Mutations in a nanobody designed against a phage terminase small subunit

The target was the P27 family phage terminase small subunit from Coriobacteriia.

Target sequence: MPPTKPPGIARDAFKSAKWDELTQGRNFTMSDMPVLALLVQWYAVVQRCIDDMSDAGGQVAYQNDMGDLKALPQIGIMKQASAEIRQLNKQLGINDEAGRRPPLAARPSSSPS

Starting nanobody (the binder), numbered sequentially along the chain: EVQLVESGGGLVQPGGSLRLSCAASGYSIRFYDMGWYRQAPGKGREFVAAISWDGDTNYADSVKGRFTISRDNSKNTVYLQMNSLRAEDTAVYYCAALLVTSIDNYYWGQGTQVTVSS

Modelled complex:
């Protein structure tokens, strides 16, 4: 049985689109649903971090009270989320042999011809 | 929308070196995973190398130890240093970009020809 999109994901436009992108053309089952849902949530975390940094003028760092330049907390969160995304993709079989994001999953209009 | 332009291809003898560049425009590549792929005549497109938005790298087994991918976000450019080139490296090389929040909306360059021949 294909996995059912959870209501919390279905109500959120970004998460709903991510779910569809992940499940379209792949043979997942209901047993995959918890991992798929978690993967979607991590993608949403990354997008929120990018949006927050864009709202701050695209900055990736700030100056503390000592005058030192420090990375924004969003960068650390994104690094962790990226690592989790890689692991979950590996569990789901989405990645190549090295466990990285698929190096080639081209939409027809984006492919070299 | 990100636009990618490859350069640095050419004709080189076996054992030689080339450095490919991929200049991006339209968007900053800061939060993009970037990669190089190649396609030889009569063959499918194959993965060569990738570098994540935060600098983690991965290589196809056939190029490990000979090729090095790098990125310079301040120049909005990705590089492929190709050493110890072999005839089987002959192909059109394509740069690819994928936003970290995207599953499969890849942007592709038009490619640059690399020919390894005596």
């Amino acid at each position: 049985m294909p996995p059912t999109k959870p209501p919390g994901i279905a109500r959120d436009a970004f998460k709903s689109a991510k779910w569809d992108e992940l499940t379209q053309g792949r043979n997942f089952t209901m047993s995959d649903m918890p991992v798929l849902a978690l993967l979607v949530q991590w993608y949403a975390v990354v997008q929120r971090c990018i949006d927050d940094m864009s709202d701050a003028g695209g900055q990736v760092a700030y100056q503390n009270d000592m005058g030192d330049l420090k990375a924004l907390p969003q960068i650390g969160i994104m690094k962790q989320a990226s690592a989790e995304i890689r692991q979950l993709n590996k569990q789901l079989g989405i990645n190549d042999e090295a466990g990285r994001r698929p190096p080639l999953a081209a939409r027809p209009s984006s492919s070299p011809s | 929308e990100v636009q990618l332009v490859e350069s640095g291809g050419g004709l080189v003898q076996p054992g030689g070196s080339l450095r490919l560049s991929c200049a991006a425009s339209g968007y900053s590549i800061r939060f993009y995973d970037m990669g190089w792929y190649r396609q030889a005549p009569g063959k499918g497109r194959e993965f060569v190398a990738a570098i994540s938005w935060d600098g983690d790298t991965n290589y196809a087994d056939s190029v490990k130890g000979r090729f090095t991918i790098s990125r310079d976000n301040s120049k909005n450019t990705v590089y492929l240093q190709m050493n110890s080139l072999r005839a089987e490296d002959t192909a059109v090389y394509y740069c690819a970009a994928l936003l970290v929040t995207s599953i499969d909306n890849y942007y592709w360059g038009q490619g640059t020809q690399v020919t390894v021949s005596s």

All structures and binding effects described here were predicted by computation rather than measured in a laboratory.

The first design changed D to N at position 104, in the binder's CDR3, and ranked better than the starting sequence. D104 had only grazed target A105, and N104 made no lasting contact in a shifted pose. The mutation removed a negative charge, but the contacts did not explain the gain. This design became the parent sequence, on which later mutations were made.

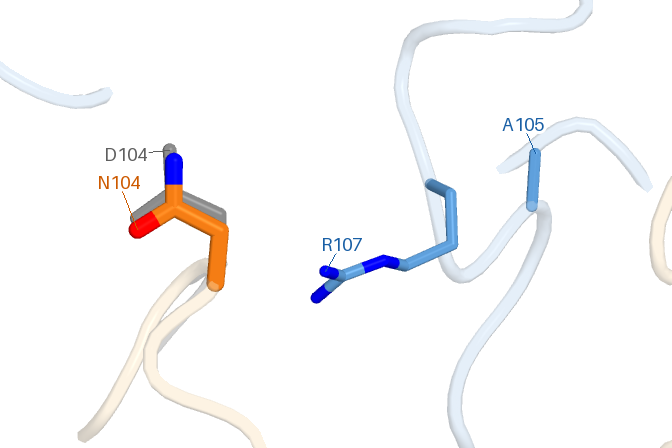
D to N at position 104 near target A105 and R107, with the old side chain gray, the new one orange and target residues blue. Here and below, any dashes link polar atoms that lie close in one sampled model; the text goes by what most predictions agree on, which may be fewer bonds.

Changing Y to F at position 59 in CDR2 and T to L at position 101 in CDR3 made the design rank far worse, and both mutations were dropped. No reliable complex emerged. Binder Y59 had lacked steady contacts, whereas T101 had nestled against target V46 and Q47, hydrogen bonding to Q47 and, through its backbone, to K18. Leucine is larger and has no hydroxyl, so it may have fitted poorly, although neither mutation was tested alone.

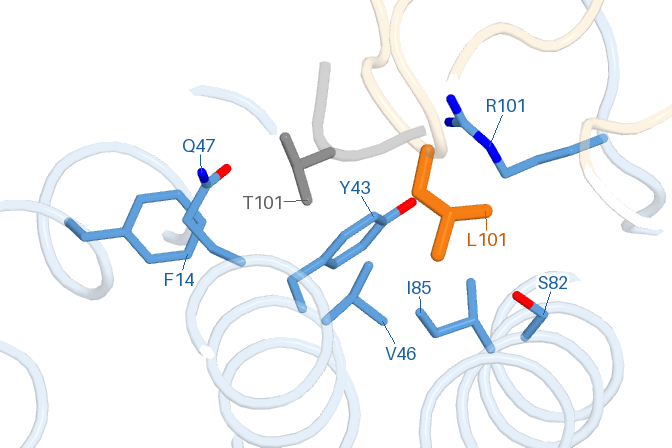
T to L at position 101, overlaid on the earlier pose near target Y43, V46 and Q47.

The next design combined R to Y at position 30 in CDR1 with L to H at position 99 and Y to R at position 106 in CDR3. The modelled interface improved, and this became the parent sequence. Yet each mutated site lost contact. Binder Y30 only brushed target V60 and I75, where R30 had rested on V60. H99 skimmed target I50 and lacked the backbone hydrogen bond of L99 to R101, while R106 gave up the tyrosine's contacts with target P103 and L104. The gain may have come from the shifted pose, in which binder D56 met target R86, V100 met V46 and S102 hydrogen bonded to E21, although T101 lost its bond to Q47.

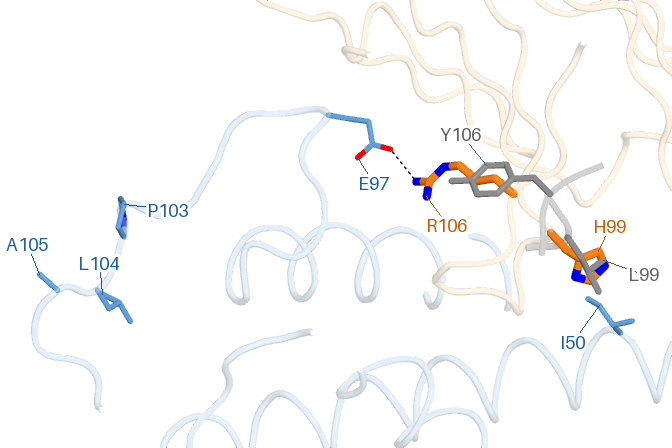
Y to R at position 106 and L to H at position 99, with target I50, P103 and L104.

Three CDR3 mutations, H to F at position 99, N to D at position 104 and R to Y at position 106, left the ranking about the same and were not retained. Binder F99 sat more fully against target I50, Y106 bonded to the backbone of target R100, and T101 regained its bond to Q47. However, N104 had by now formed hydrogen bonds with target E21 and R26, and D104 kept none, possibly because E21 repelled it. Binder S102 and I103 also lost bonds to E21, and V100 left target V46. Gains and losses appeared to cancel.

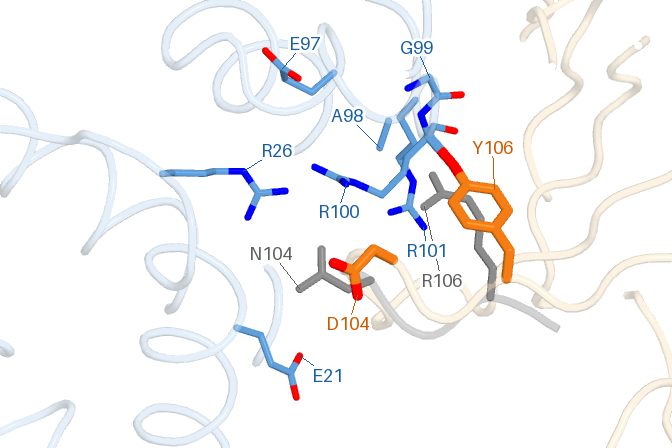
R to Y at position 106 and N to D at position 104, with target E21, R26 and R100.

With T to I at position 101 and I to W at position 103, the design ranked far worse than the parent sequence and was discarded. It could not be placed on the target with confidence. Binder T101 had contacted target K18 and Q47, and I103 had fitted among K18, E21, L22 and Y43. Both replacements added bulk, which may have crowded this part of the interface.

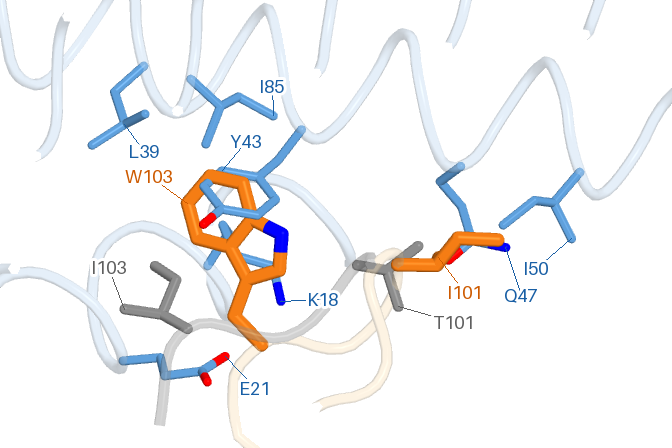
T to I at position 101 and I to W at position 103, overlaid on the earlier pose near target K18, E21, Y43 and Q47.

Mutating Y to K at position 30 and Y to G at position 59 was predicted to diminish binding greatly, so the parent sequence stood. No dependable pose was found. Binder Y30 had only lightly touched target V60 and I75, and Y59 had no steady partner, so lost contacts did not explain the result. Glycine might have loosened the strand following the CDR2 loop.

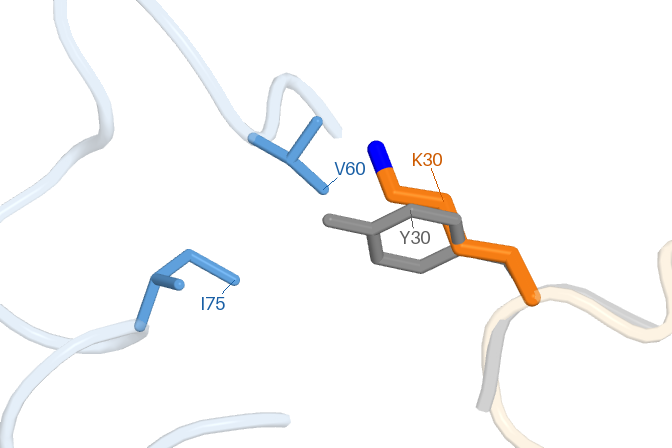
Y to K at position 30, overlaid on the earlier pose beside target V60 and I75.

A design with Y to V at position 59 and S to P at position 102 ranked far worse and was set aside. Its placement was too uncertain to assign contacts. Binder S102 had hydrogen bonded to target E21, which proline cannot do, and the proline ring may also have distorted CDR3. A contribution from position 59 could not be excluded.

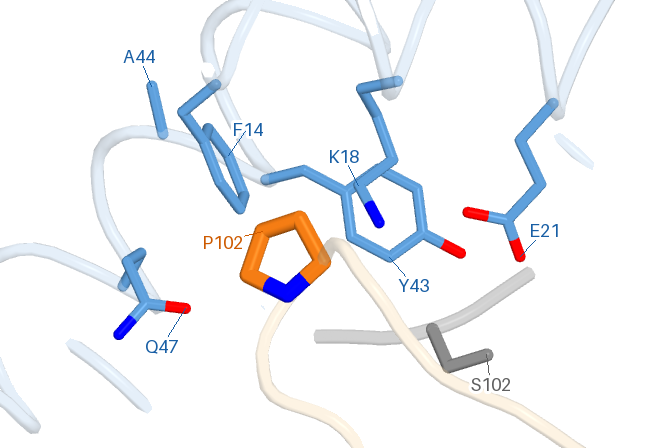
S to P at position 102, overlaid on the earlier pose near target K18, E21 and Y43.

The single mutation of I to Y at position 103 caused the modelled interface to deteriorate and was not kept. Binder Y103 still touched target L22 and reached R26 and I94, hydrogen bonding to R26, but it gave up K18, E21 and Y43. As the pose shifted, binder S102 lost its bond to E21, and D54 and D56 lost contacts with target R86. The site appeared to suit the compact, branched shape of isoleucine.

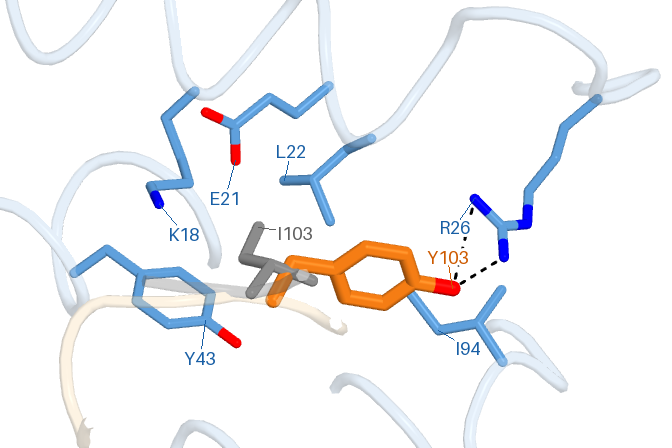
I to Y at position 103, with target K18, E21, L22, R26, Y43 and I94.

Another design changed S to W at position 52 and W to Y at position 53 in CDR2, along with S to K at position 102. It ranked worse, leaving the parent sequence in place. The nanobody adopted a different pose. Binder W52 lay against target N64, D65, M66 and K70, whereas S52 had just reached R86. Binder Y53 moved to target Y62, P73 and the A71 backbone, abandoning the site of W53 on I75, M78, K79 and S82. K102 found no replacement for the serine's bond to target E21. The new surface apparently did not compensate for the old one.

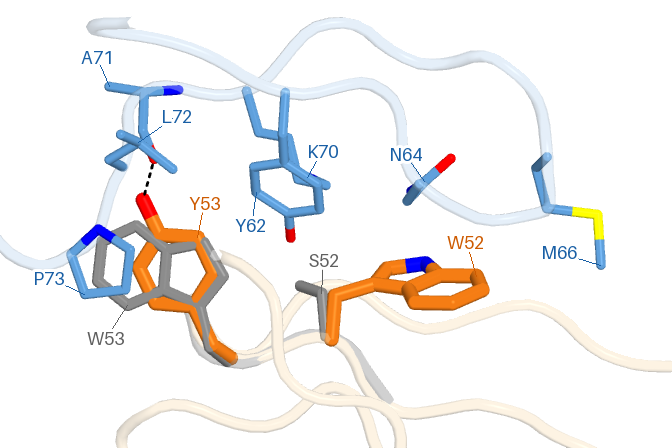
W to Y at position 53 and S to W at position 52, with the old binder overlaid on the new pose near target Y62, N64, M66, K70 and P73.

When F to I at position 31 in CDR1 was paired with I to L at position 103, the modelled interface deteriorated sharply, and the pair was dropped. Binder F31 had covered target M53, V60, I75 and M78, but the smaller I31 reached only I50. L103 retained target E21 and L22 while losing K18 and Y43, and binder D56, V100 and S102 also lost contacts. Both mutations preserved hydrophobicity, suggesting that size and shape mattered too.

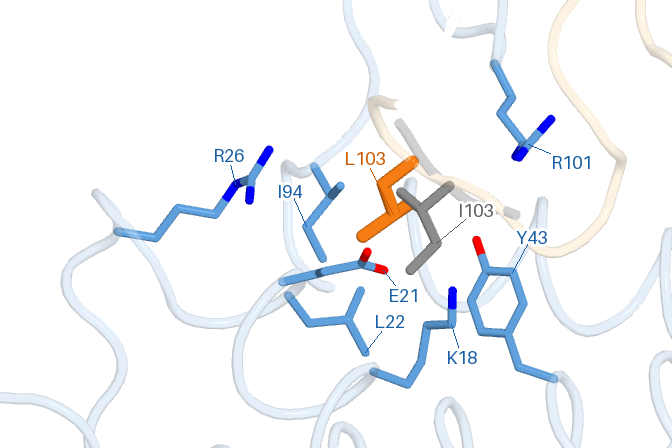
I to L at position 103, with target K18, E21, L22 and Y43.

The combination of F to H at position 31, N to D at position 58 in CDR2 and V to I at position 100 in CDR3 ranked far worse and was not carried forward. Binder H31 kept only a glancing contact with target M78, plausibly because a smaller, polar ring suited that hydrophobic patch poorly. D58 grazed target K90 instead of resting on A98, while I100 still met V46. In the shifted pose, binder I103 reached target I94, but W53 lost I75 and D56 lost its salt bridge to R86.

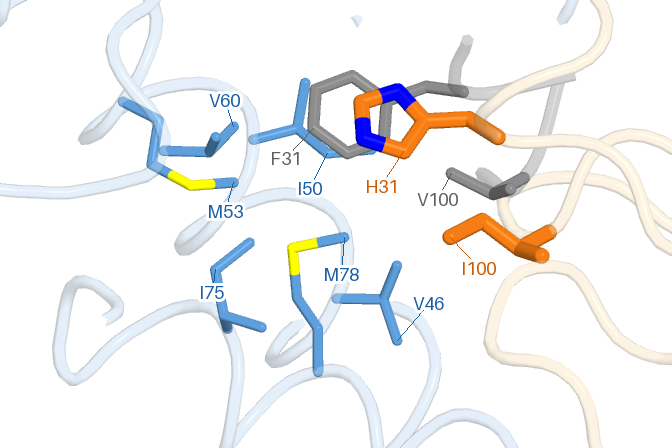
V to I at position 100 and F to H at position 31, with target V46, M53, V60, I75 and M78.

Mutations of N to D at position 58, N to K at position 104 and N to Q at position 105 were together predicted to diminish binding and were discarded. Binder D58 formed a salt bridge with target R100, and H99 and S102 gained backbone bonds to target R101. Against this, K104 lost the asparagine's hydrogen bonds and placed a positive charge near target R26, a likely source of repulsion. Q105 lost a faint contact with target E21, and binder S102 and I103 lost their bonds to it.

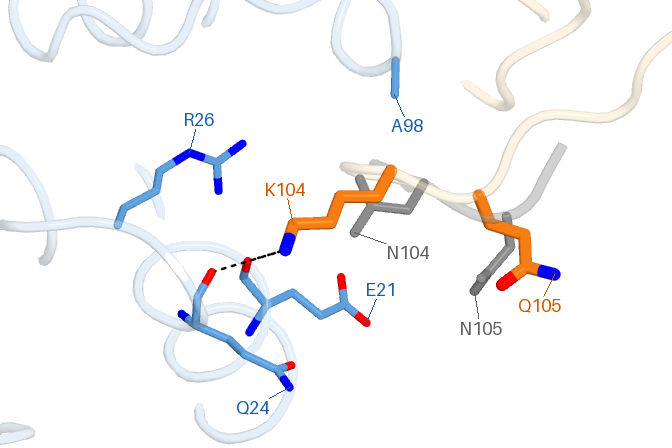
N to K at position 104 and N to Q at position 105, with target E21, Q24 and R26.

Replacing W with F at position 53 and Y with F at position 59 gave a design that ranked worse, and the parent sequence was retained. Binder F53 stayed against target M78 and K79 but lost I75 and the hydrogen bond to S82, consistent with a smaller ring that lacks the indole NH. Position 59 remained out of steady contact, and binder D56 drew away from target R86.

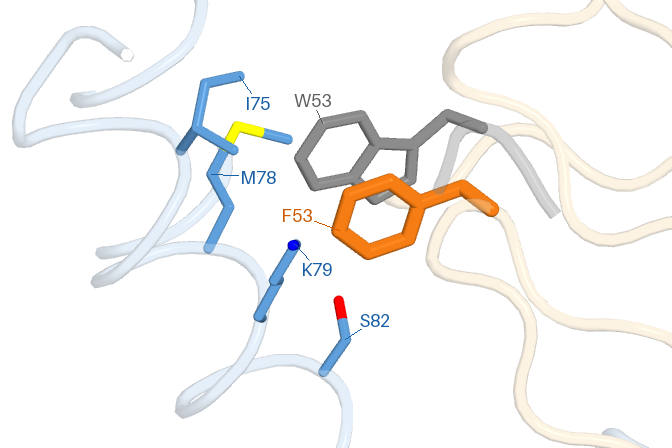
W to F at position 53, with target I75, M78, K79 and S82.

Two CDR2 mutations, S to G at position 52 and D to N at position 56, were predicted to boost binding and gave a new parent sequence. Binder G52 lost the serine's marginal contact with target R86, while N56 stayed against R86 with a hydrogen bond in place of a salt bridge. Binder D54 still supplied a salt bridge there, so a second acid may have been unnecessary. Glycine may also have let the loop settle as the pose shifted, but the two effects were not separated.

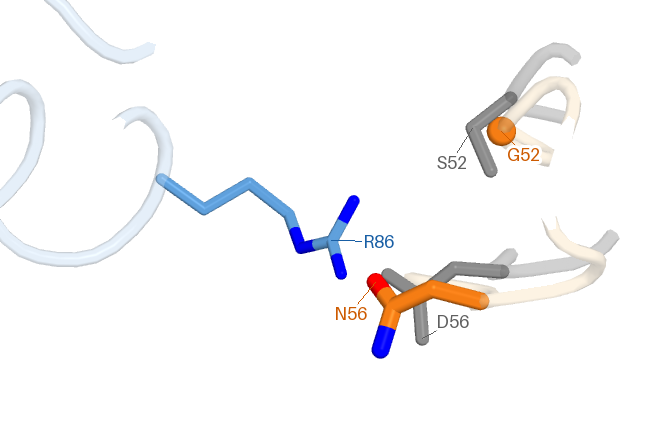
D to N at position 56 and S to G at position 52, beside target R86.

Changing N to S at position 58 made little difference to the ranking and was not adopted. Binder N58 now lay against target E97, and S58 kept that contact and added a hydrogen bond. Either small, neutral, polar side chain seemed adequate.

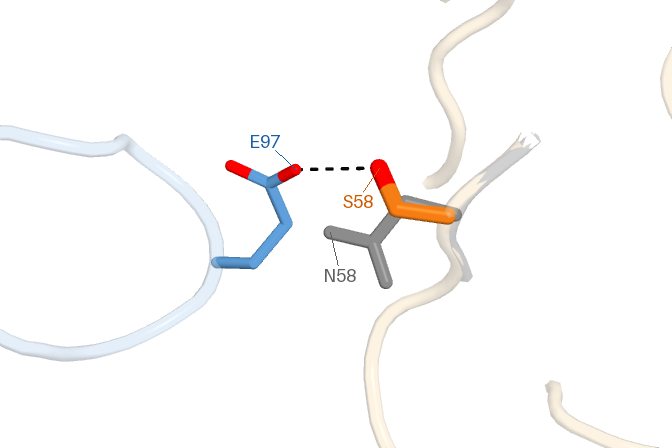
N to S at position 58, beside target E97.

With N to K at position 58 and N to S at position 104, the design ranked far worse and was dropped. No trustworthy pose remained. Lysine might have been expected to complement target E97, but it is much longer than asparagine, and serine may have been too short to bridge target E21 and R26 as binder N104 had. Either mutation could have been responsible.

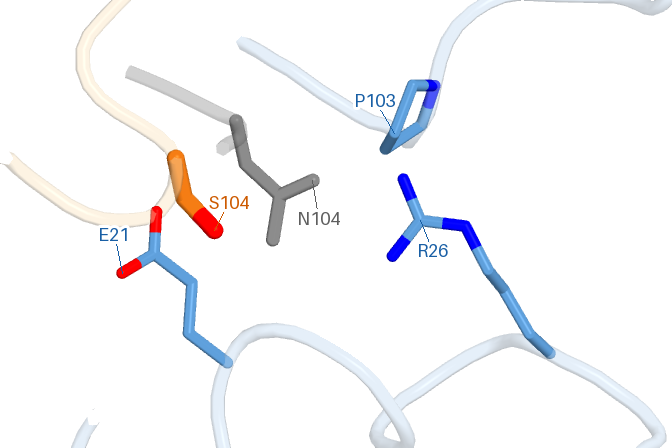
N to S at position 104, overlaid on the earlier pose near target E21 and R26.

The modelled interface deteriorated with N to F at position 56, T to V at position 101 and I to M at position 103, and these were not kept. Binder F56 still touched target R86 but without the hydrogen bond. V101, similar in size to threonine, kept target K18 and Q47 and added V46. M103 retained the isoleucine's neighbors and reached target R101, but lost the backbone bond to E21. Binder N104 also lost bonds to R26 and the E21 backbone, so the loss of polar contacts may have outweighed the added packing.

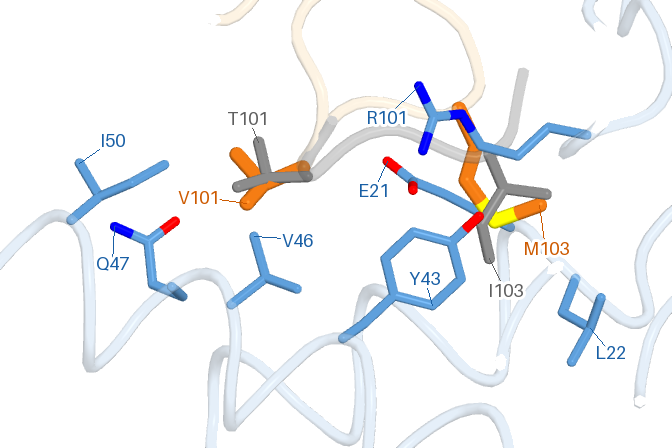
I to M at position 103 and T to V at position 101, with target E21, L22, Y43, V46 and Q47.

The best design overall ranked far better than the starting nanobody and had a confidently predicted interface. It carried R to Y at position 30, S to G at 52, D to N at 56, L to H at 99, D to N at 104 and Y to R at 106.

Final sequence: EVQLVESGGGLVQPGGSLRLSCAASGYSIYFYDMGWYRQAPGKGREFVAAIGWDGNTNYADSVKGRFTISRDNSKNTVYLQMNSLRAEDTAVYYCAALHVTSINNRYWGQGTQVTVSS

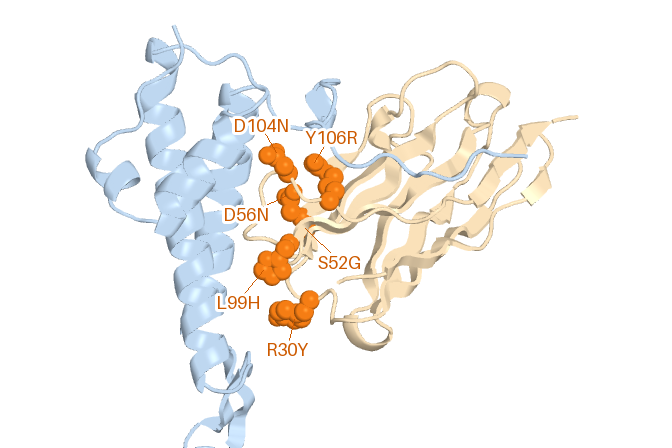
The whole final complex, with the target pale blue, the binder pale orange and side chains that differ from the start as orange spheres.

Overall, the predictions favored large aromatic side chains on the target's hydrophobic patch: binder F31 against I50, M53, I75 and M78, and W53 against I75, M78 and K79 with a hydrogen bond to S82. In CDR3 they favored compact residues, with binder V100 on target V46, T101 at K18 and Q47, and I103 among K18, E21, L22 and Y43. Neutral hydrogen bonding side chains, binder S102 and N104, suited target E21, with N104 also reaching R26. Target R86 was served by an acid and an amide, binder D54 and N56. Target D96 and E97 were met by binder Y37, F47, N58 and a salt bridge from R106.

The predictions disfavored replacing I103, shrinking the rings at binder positions 31 and 53, enlarging position 101 and placing lysine at 104 near target R26. Every design that altered binder Y59 also ranked worse, despite its lack of steady contacts. Most of these preferences were inferred from combined mutations, and only the cost of tyrosine at position 103 was seen in isolation.